Side-chain substitutions in a minibinder against an archaeal HEPN domain-containing protein

The target was a HEPN domain-containing protein from Candidatus Woesearchaeota.

Target sequence: MEEFHQALEDAHRSIRIADHLISVTYPMVGDKKLFISILRNIFNAFKCCVDALVFYDEKRGSPLSAGGRASFEERLSLFSINLTARYNISPAFAKLINEIREILLEHRKSPVEFVRHNRVIICSESYKLRVLSEAQLKEYIRRARELMQTIARCVT

Starting minibinder: MKLSSKSVKEFFEQLLSIDDIDQQYAKLGMAYVKGKIDFEDFVRILLEISKQDGEIPYIRLRKKKQ

Modelled complex:
């Protein structure tokens, strides 16, 4: 019980940080480098949501448990394949979490990034472009809050 | 590794033929990161591209060995 409650509280905190950064800090400072920090907090919120549902399902005695030493990839796989169906959660959330993970990986490996027209553009070594905008970040926050609230209803 | 002056001019002309300005900046940045052009040429070309939309982008470049 404490584990999945703590994970939900951590998700809520990460959403609040991301929301504060996009709604208060970014309009004040105007630094598009904050977009990556905002995205990291959004990803952490999603990660905590996945963990909360996994921990809750384990507490109910589910035979699907990956155990306490499971990696996040293993927990995300369990979430994506089994838990979304079991708890009637849209499978689109798993795809969204993977999308955000990929953007953060691209940012970490990127040789060229630039800001143009209020968008962060991340260029890969293969010249593939990923665009990150304020509107996209706001939508990610909305979706993270949606998942958190859905899971909170499932576990209460 | 570094391009000759003639090759830099050809590179610049090829860049400007690309419709997507984001791709122009990306290819310019990659040319600098890969050592094909020096910083002086990078800045000159960057300024020419920026004339197309009136904005000089903030650009972050990562050389793996630096």

All structures and statements about binding here come from computation, not from experiment.

1. The first mutant changed the starting binder, the initial reference, by Lys34Met, Tyr58Ile and Lys64Gln. Lys34 had grazed the target's Tyr127, Tyr58 had touched its Lys33 and made a backbone hydrogen bond with Val115, and Lys64 had paired with Glu125. The predicted effect on binding was negative. The backbone bond survived, but the Lys33 contact and the Glu125 salt bridge did not, and either loss may have mattered.

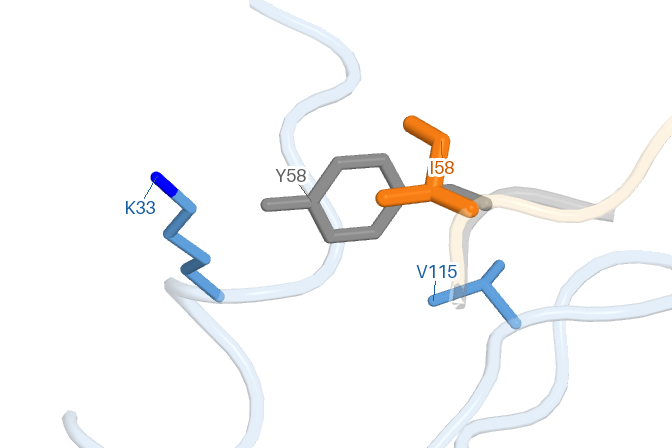
Tyr58Ile near the target's Lys33 and Val115, with the old side chain gray, the new one orange and target residues blue. The close-ups each come from a single predicted structure, whose polar contacts are dashed; the text goes by what most predictions agree on, which may be fewer bonds.

2. Ala26Val altered a helix residue facing the target's Cys123, and Tyr58Val the strand residue bonded to Val115. Carrying both, the modelled complex appeared far less stable than the reference. Val26 additionally reached Phe114 and Leu129, while the binder's Gln23 lost Leu129 and position 58 lost Lys33. A branched side chain may have crowded a site suited to alanine.

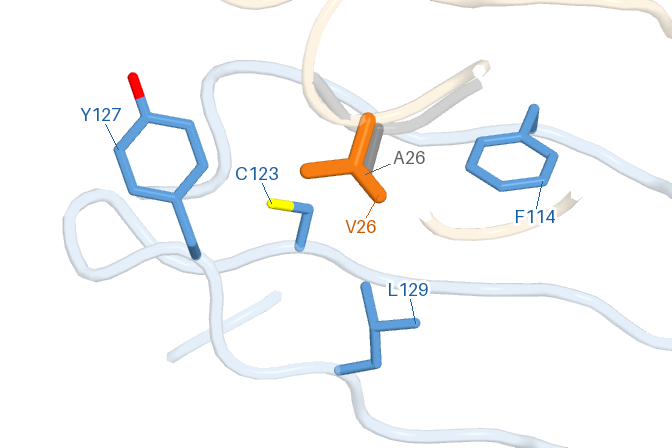
Ala26Val among the target's Phe114, Cys123, Tyr127 and Leu129.

3. Ala26Thr, again opposite the target's Cys123, was combined with Arg60Lys, where the backbone bonded to Glu113. Per the model, the pair probably lowered affinity sharply. Lys60 kept that bond, and Thr26 touched both Cys123 and Leu129. Threonine branches like valine, so crowding was again plausible, though neither was tested alone.

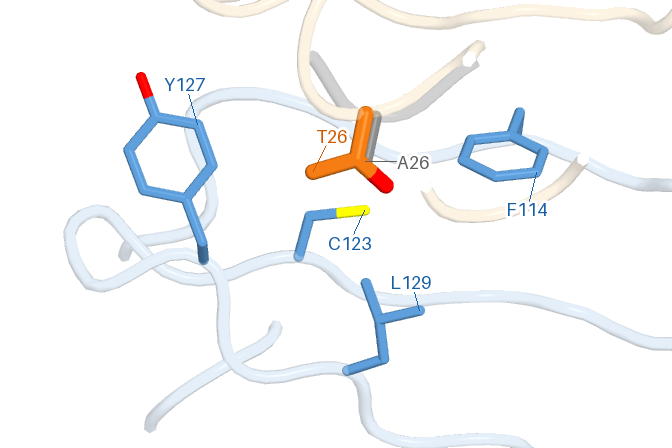
Ala26Thr among the target's Phe114, Cys123, Tyr127 and Leu129.

4. Asp20Asn changed a loop residue without steady target contact, and Ile59Phe a strand residue resting on the target's Phe114. The computed effect on binding was positive, and this mutant became the reference. Phe59 covered both Val112 and Phe114, while Asn20 stayed unengaged. The binder's Glu55 gained contact with His117, and its Asp22 left Phe114. Fuller burial of the hydrophobic patch by the ring was the likeliest explanation.

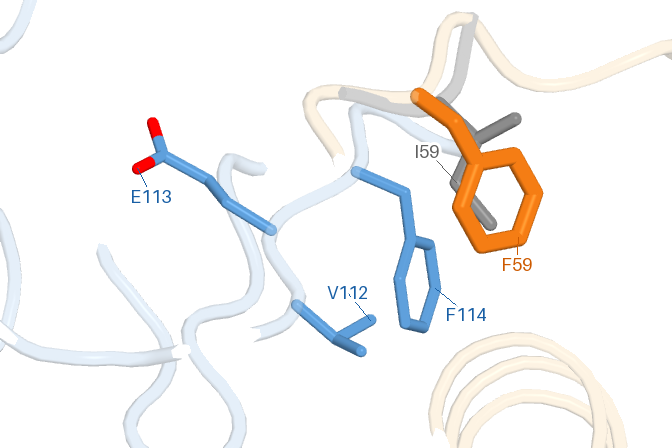
Ile59Phe beside the target's Val112, Glu113 and Phe114.

5. Met30Arg replaced a helix residue nestled among the target's Pro111, Val112, Glu125 and Tyr127, and Glu55Lys a loop residue against Arg116 and His117. With these, the predicted complex appeared much less stable than the reference. No reliable binding arrangement emerged. Burying a charge at position 30, or bringing a positive one near Arg116, could have been responsible.

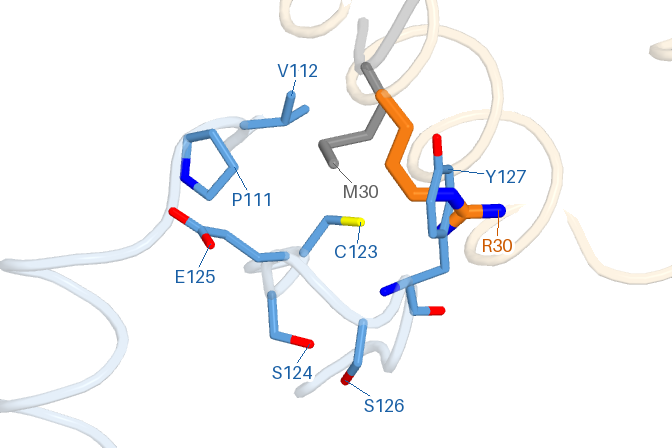
Met30Arg, laid onto the earlier design's pose, near the target's Pro111, Val112, Glu125 and Tyr127.

6. The next mutant carried Ala26Met, Lys34Phe and Phe59Asp. The old residues had, respectively, met the target's Cys123, brushed Tyr127, and covered Val112 and Phe114. The model indicated that affinity probably fell steeply. It could not place the binder with confidence, so the causes were conjectural: methionine may have overfilled position 26, and aspartate is a poor partner for a hydrophobic patch.

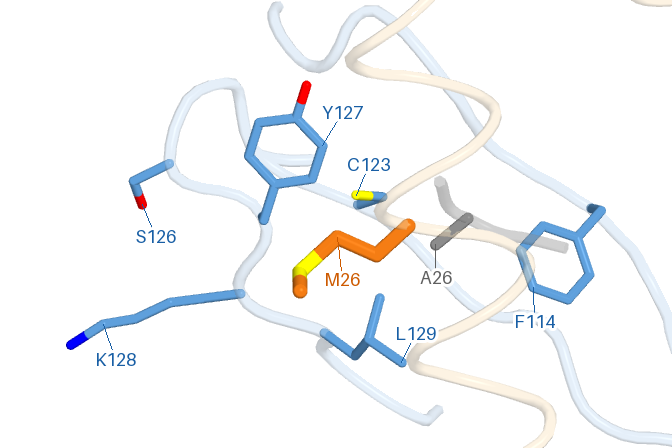
Ala26Met, laid onto the earlier design's pose, near the target's Phe114, Cys123, Tyr127 and Leu129.

7. Tyr25Arg, Lys27Leu and Lys64Asn came together. Tyr25 had lain against the target's Phe114 and Arg116, Lys27 against Tyr127, and Lys64 only just reached Glu125. The predicted effect on binding was strongly negative. Leu27 kept its partner and Asn64 hydrogen-bonded to Glu125, but Arg25 put a positive charge beside Arg116, and the binder's Glu55 let go of His117. Repulsion between the arginines was the likely cost.

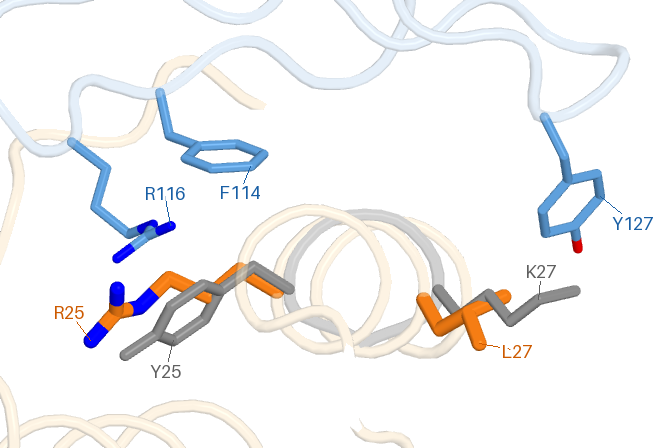
Tyr25Arg and Lys27Leu with the target's Phe114, Arg116 and Tyr127.

8. Ile21Thr, Met30Tyr and Phe59His altered residues touching, in turn, the target's Arg116, the pocket between Pro111 and Tyr127, and Val112 with Phe114. Carrying them, the modelled complex appeared far less stable than the reference. Thr21 stayed on Arg116, and Tyr30 added hydrogen bonds to Ser110 and the backbone of Cys123 and Glu125. However, His59 bonded to Glu113, and the binder's Pro57 took over the Val115 bond from Tyr58. The strand seemed to have slipped out of register, perhaps outweighing the new bonds.

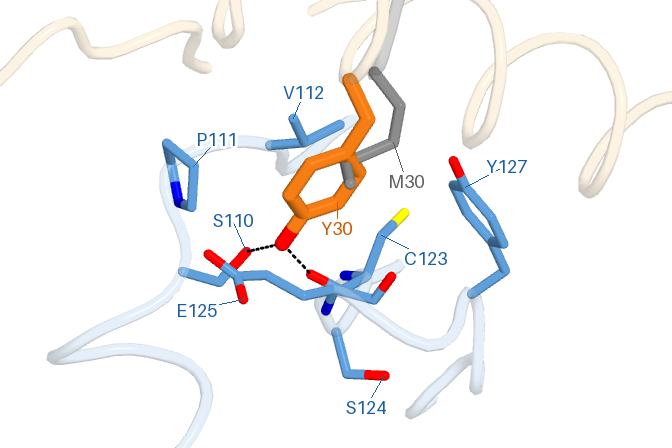
Met30Tyr among the target's Ser110, Pro111, Val112, Cys123, Glu125 and Tyr127.

9. Arg62Tyr and Lys64Ala changed the loop after the binder's strand. Arg62 had bonded to the target's backbone at Arg108, Ser110 and Pro111, and Lys64 had grazed Glu125. According to the model, the pair probably lowered affinity. Tyr62 retained only the Pro111 interactions, and Ala64 had no steady partner. Tyrosine presumably could not replace arginine as a donor to several carbonyls at the end of a target helix.

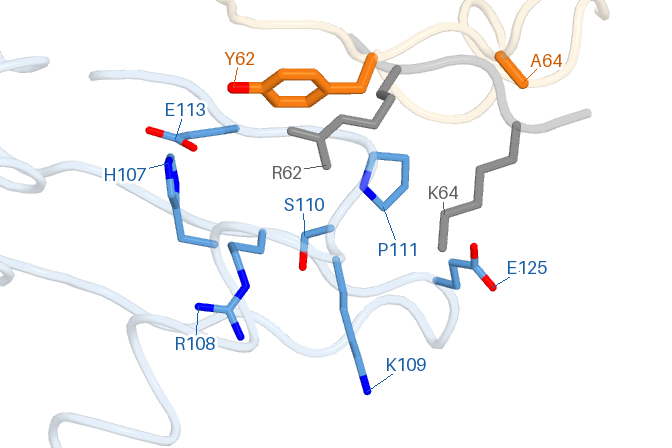
Arg62Tyr and Lys64Ala near the target's Arg108, Ser110, Pro111 and Glu125.

10. Ile21Met, Lys27Met and Tyr58Lys replaced residues that met the target's Arg116, Tyr127 and Val115 backbone, respectively. The effect on predicted binding was positive, and this mutant became the reference. Each position kept its partner, and the binder's Pro57 gained contact with Arg116. Methionine may have suited the Tyr127 ring better than charged lysine, but the contacts did not establish which substitution helped.

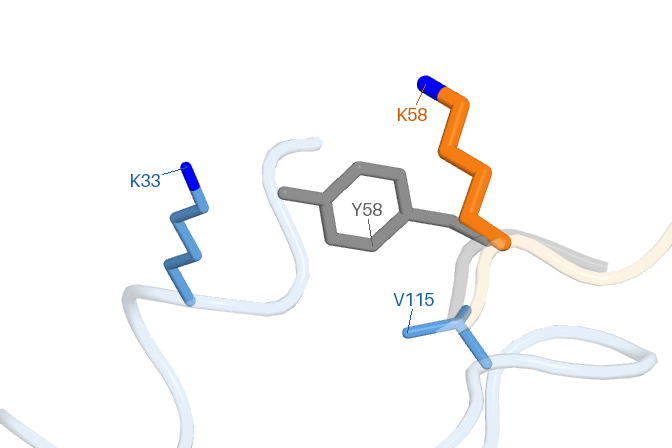
Tyr58Lys near the target's Lys33 and Val115.

11. Gln23Met, Lys34Asn and Lys58Glu followed. Gln23 had touched the target's Leu129, Lys34 had by now paired with Glu125 and leaned on Tyr127, and Lys58 had bonded to Val115. With all three, the computed complex appeared about as stable as the reference, which was retained. Met23 kept Leu129, Asn34 lost the salt bridge, and Glu58 kept the backbone bond. Barring compensation, neither lysine's charge was essential.

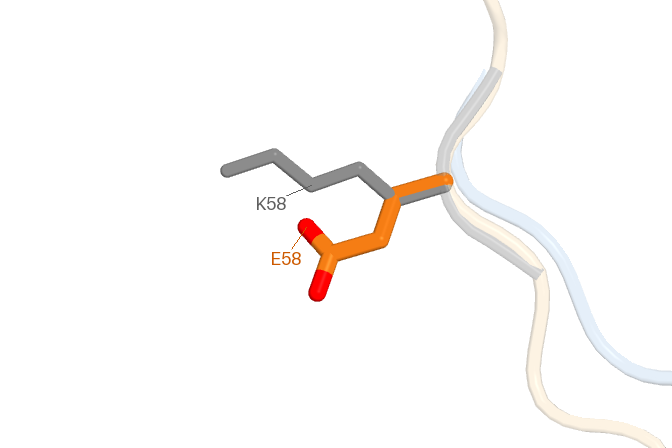
Lys58Glu, with no target residue close enough to be drawn.

12. Lys58Tyr and Phe59Asn changed the neighbouring strand residues that held the target's Val115 backbone and its Val112 and Phe114 side chains. Per the model, they probably reduced affinity greatly. Tyr58 moved onto the hydrophobic patch, Asn59 bonded to Glu113, and the binder's Pro57 took the Val115 bond. Since Tyr58 had sat in register beside Phe59 before, the polar residue at 59 probably caused the slip, as histidine may have in mutant 8.

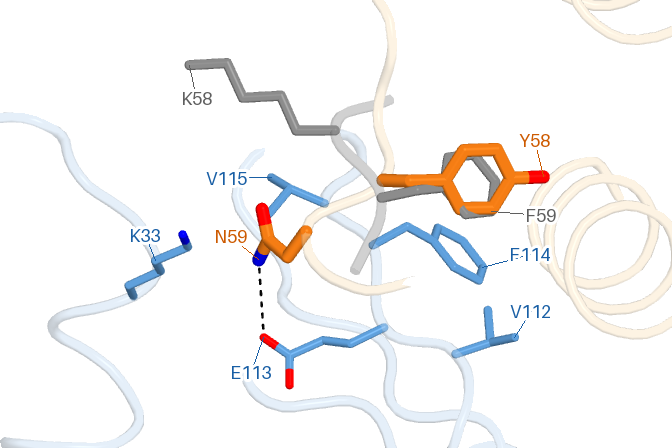
Phe59Asn and Lys58Tyr along the target's Val112 to Val115, with its Lys33.

13. Gln23Met, opposite the target's Leu129, was paired with Met30Leu, in the pocket of Pro111, Val112, Cys123, Glu125 and Tyr127. The predicted effect on binding was neutral, and the reference stood. Met23 retained Leu129, and Leu30 kept every partner except Glu125. An aliphatic side chain of similar size apparently sufficed there.

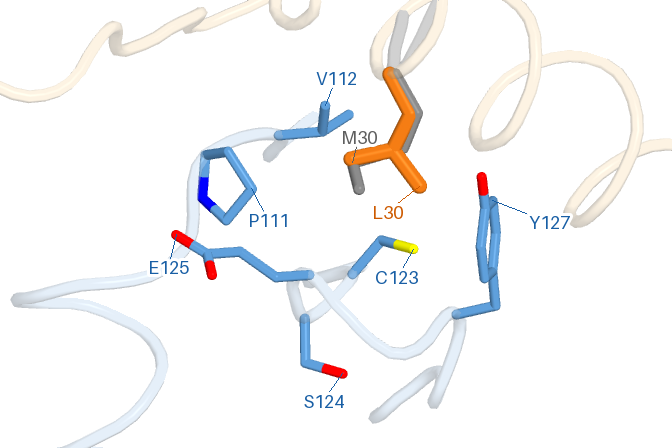
Met30Leu among the target's Pro111, Val112, Cys123, Glu125 and Tyr127.

14. Met21Gly, Asp22Asn and Glu55Asp came next. Met21 had rested on the target's Arg116, Asp22 had formed salt bridges with Arg116 and Arg119, and Glu55 had held His117. Carrying these, the modelled complex appeared much less stable than the reference. Gly21 made no steady contact, Asn22 merely brushed Arg116, and Asp55 shifted to Val115. Losing both charge pairing and packing around Arg116 was the probable reason.

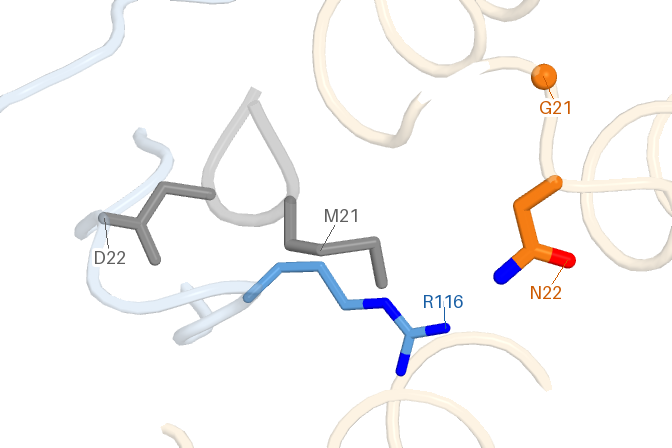
Asp22Asn and Met21Gly near the target's Arg116, with the old binder laid onto the new pose.

15. Asp22Gln, Pro57Phe and Arg62Leu replaced the partner of the target's Arg116 and Arg119, a proline against Phe114 and Arg116, and the donor to the backbone at His107, Arg108 and Ser110. In the model, affinity probably dropped markedly. No dependable complex was obtained. Glutamine cannot form salt bridges, nor leucine side-chain hydrogen bonds, so two polar anchors may have failed together.

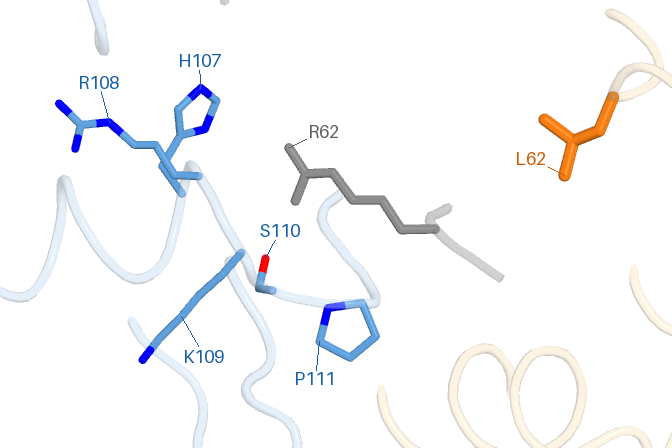
Arg62Leu, laid onto the earlier design's pose, near the target's His107 to Pro111.

16. Met21Ile changed a residue lying on the target's Arg116, and Asp22Ser the one paired with Arg116 and Arg119. The computed effect on binding was negative. Ile21 kept its contact, and Ser22 touched Phe114 and hydrogen-bonded to Arg116, but the binder's Pro57 lost Arg116. A neutral hydrogen bond probably replaced the salt bridges only in part.

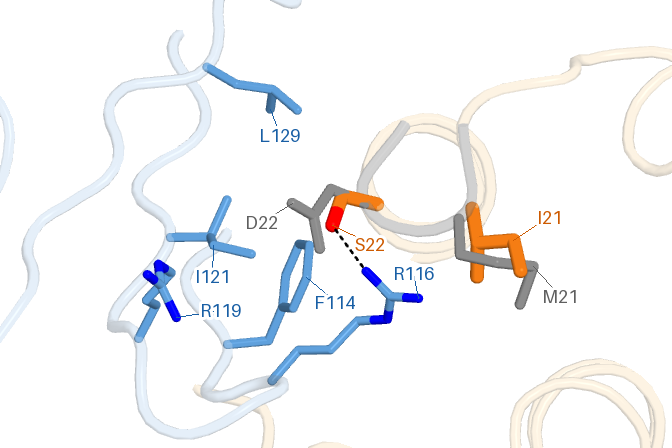
Asp22Ser and Met21Ile near the target's Phe114, Arg116 and Arg119.

The best design was mutant 10, which carried Asp20Asn, Ile21Met, Lys27Met, Tyr58Lys and Ile59Phe. Its interface was modelled confidently, and its predicted binding was far better than that of the start.

Final sequence: MKLSSKSVKEFFEQLLSIDNMDQQYAMLGMAYVKGKIDFEDFVRILLEISKQDGEIPKFRLRKKKQ

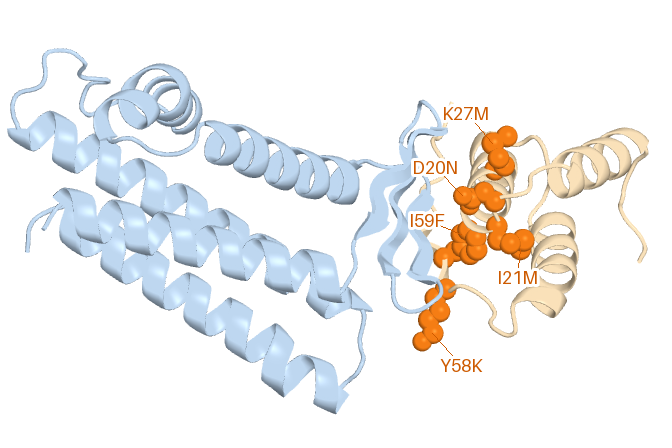
The final complex, with the target pale blue, the binder pale orange and side chains differing from the start as orange spheres.

Because substitutions always came in groups, the preferences of single positions remained inferences. The predictions favored a binder strand paired with the target's backbone from Pro111 to Val115, with phenylalanine at binder position 59 covering Val112 and Phe114 and arginine at 62 bonding to the end of the target's helix. On the binder's helix, they favored aspartate at 22 for the target's Arg116 and Arg119, tyrosine at 25, a small alanine at 26, and methionine or leucine at 30, with methionines at 21 and 27 against Arg116 and Tyr127. Binder positions 23, 34 and 58 tolerated some change, while Glu55 and Lys64 seemed worth keeping. The predictions disfavored positive charge near the target's Arg116, neutral residues at binder position 22, larger ones at 26, arginine or tyrosine at 30, and polar or charged ones at 59.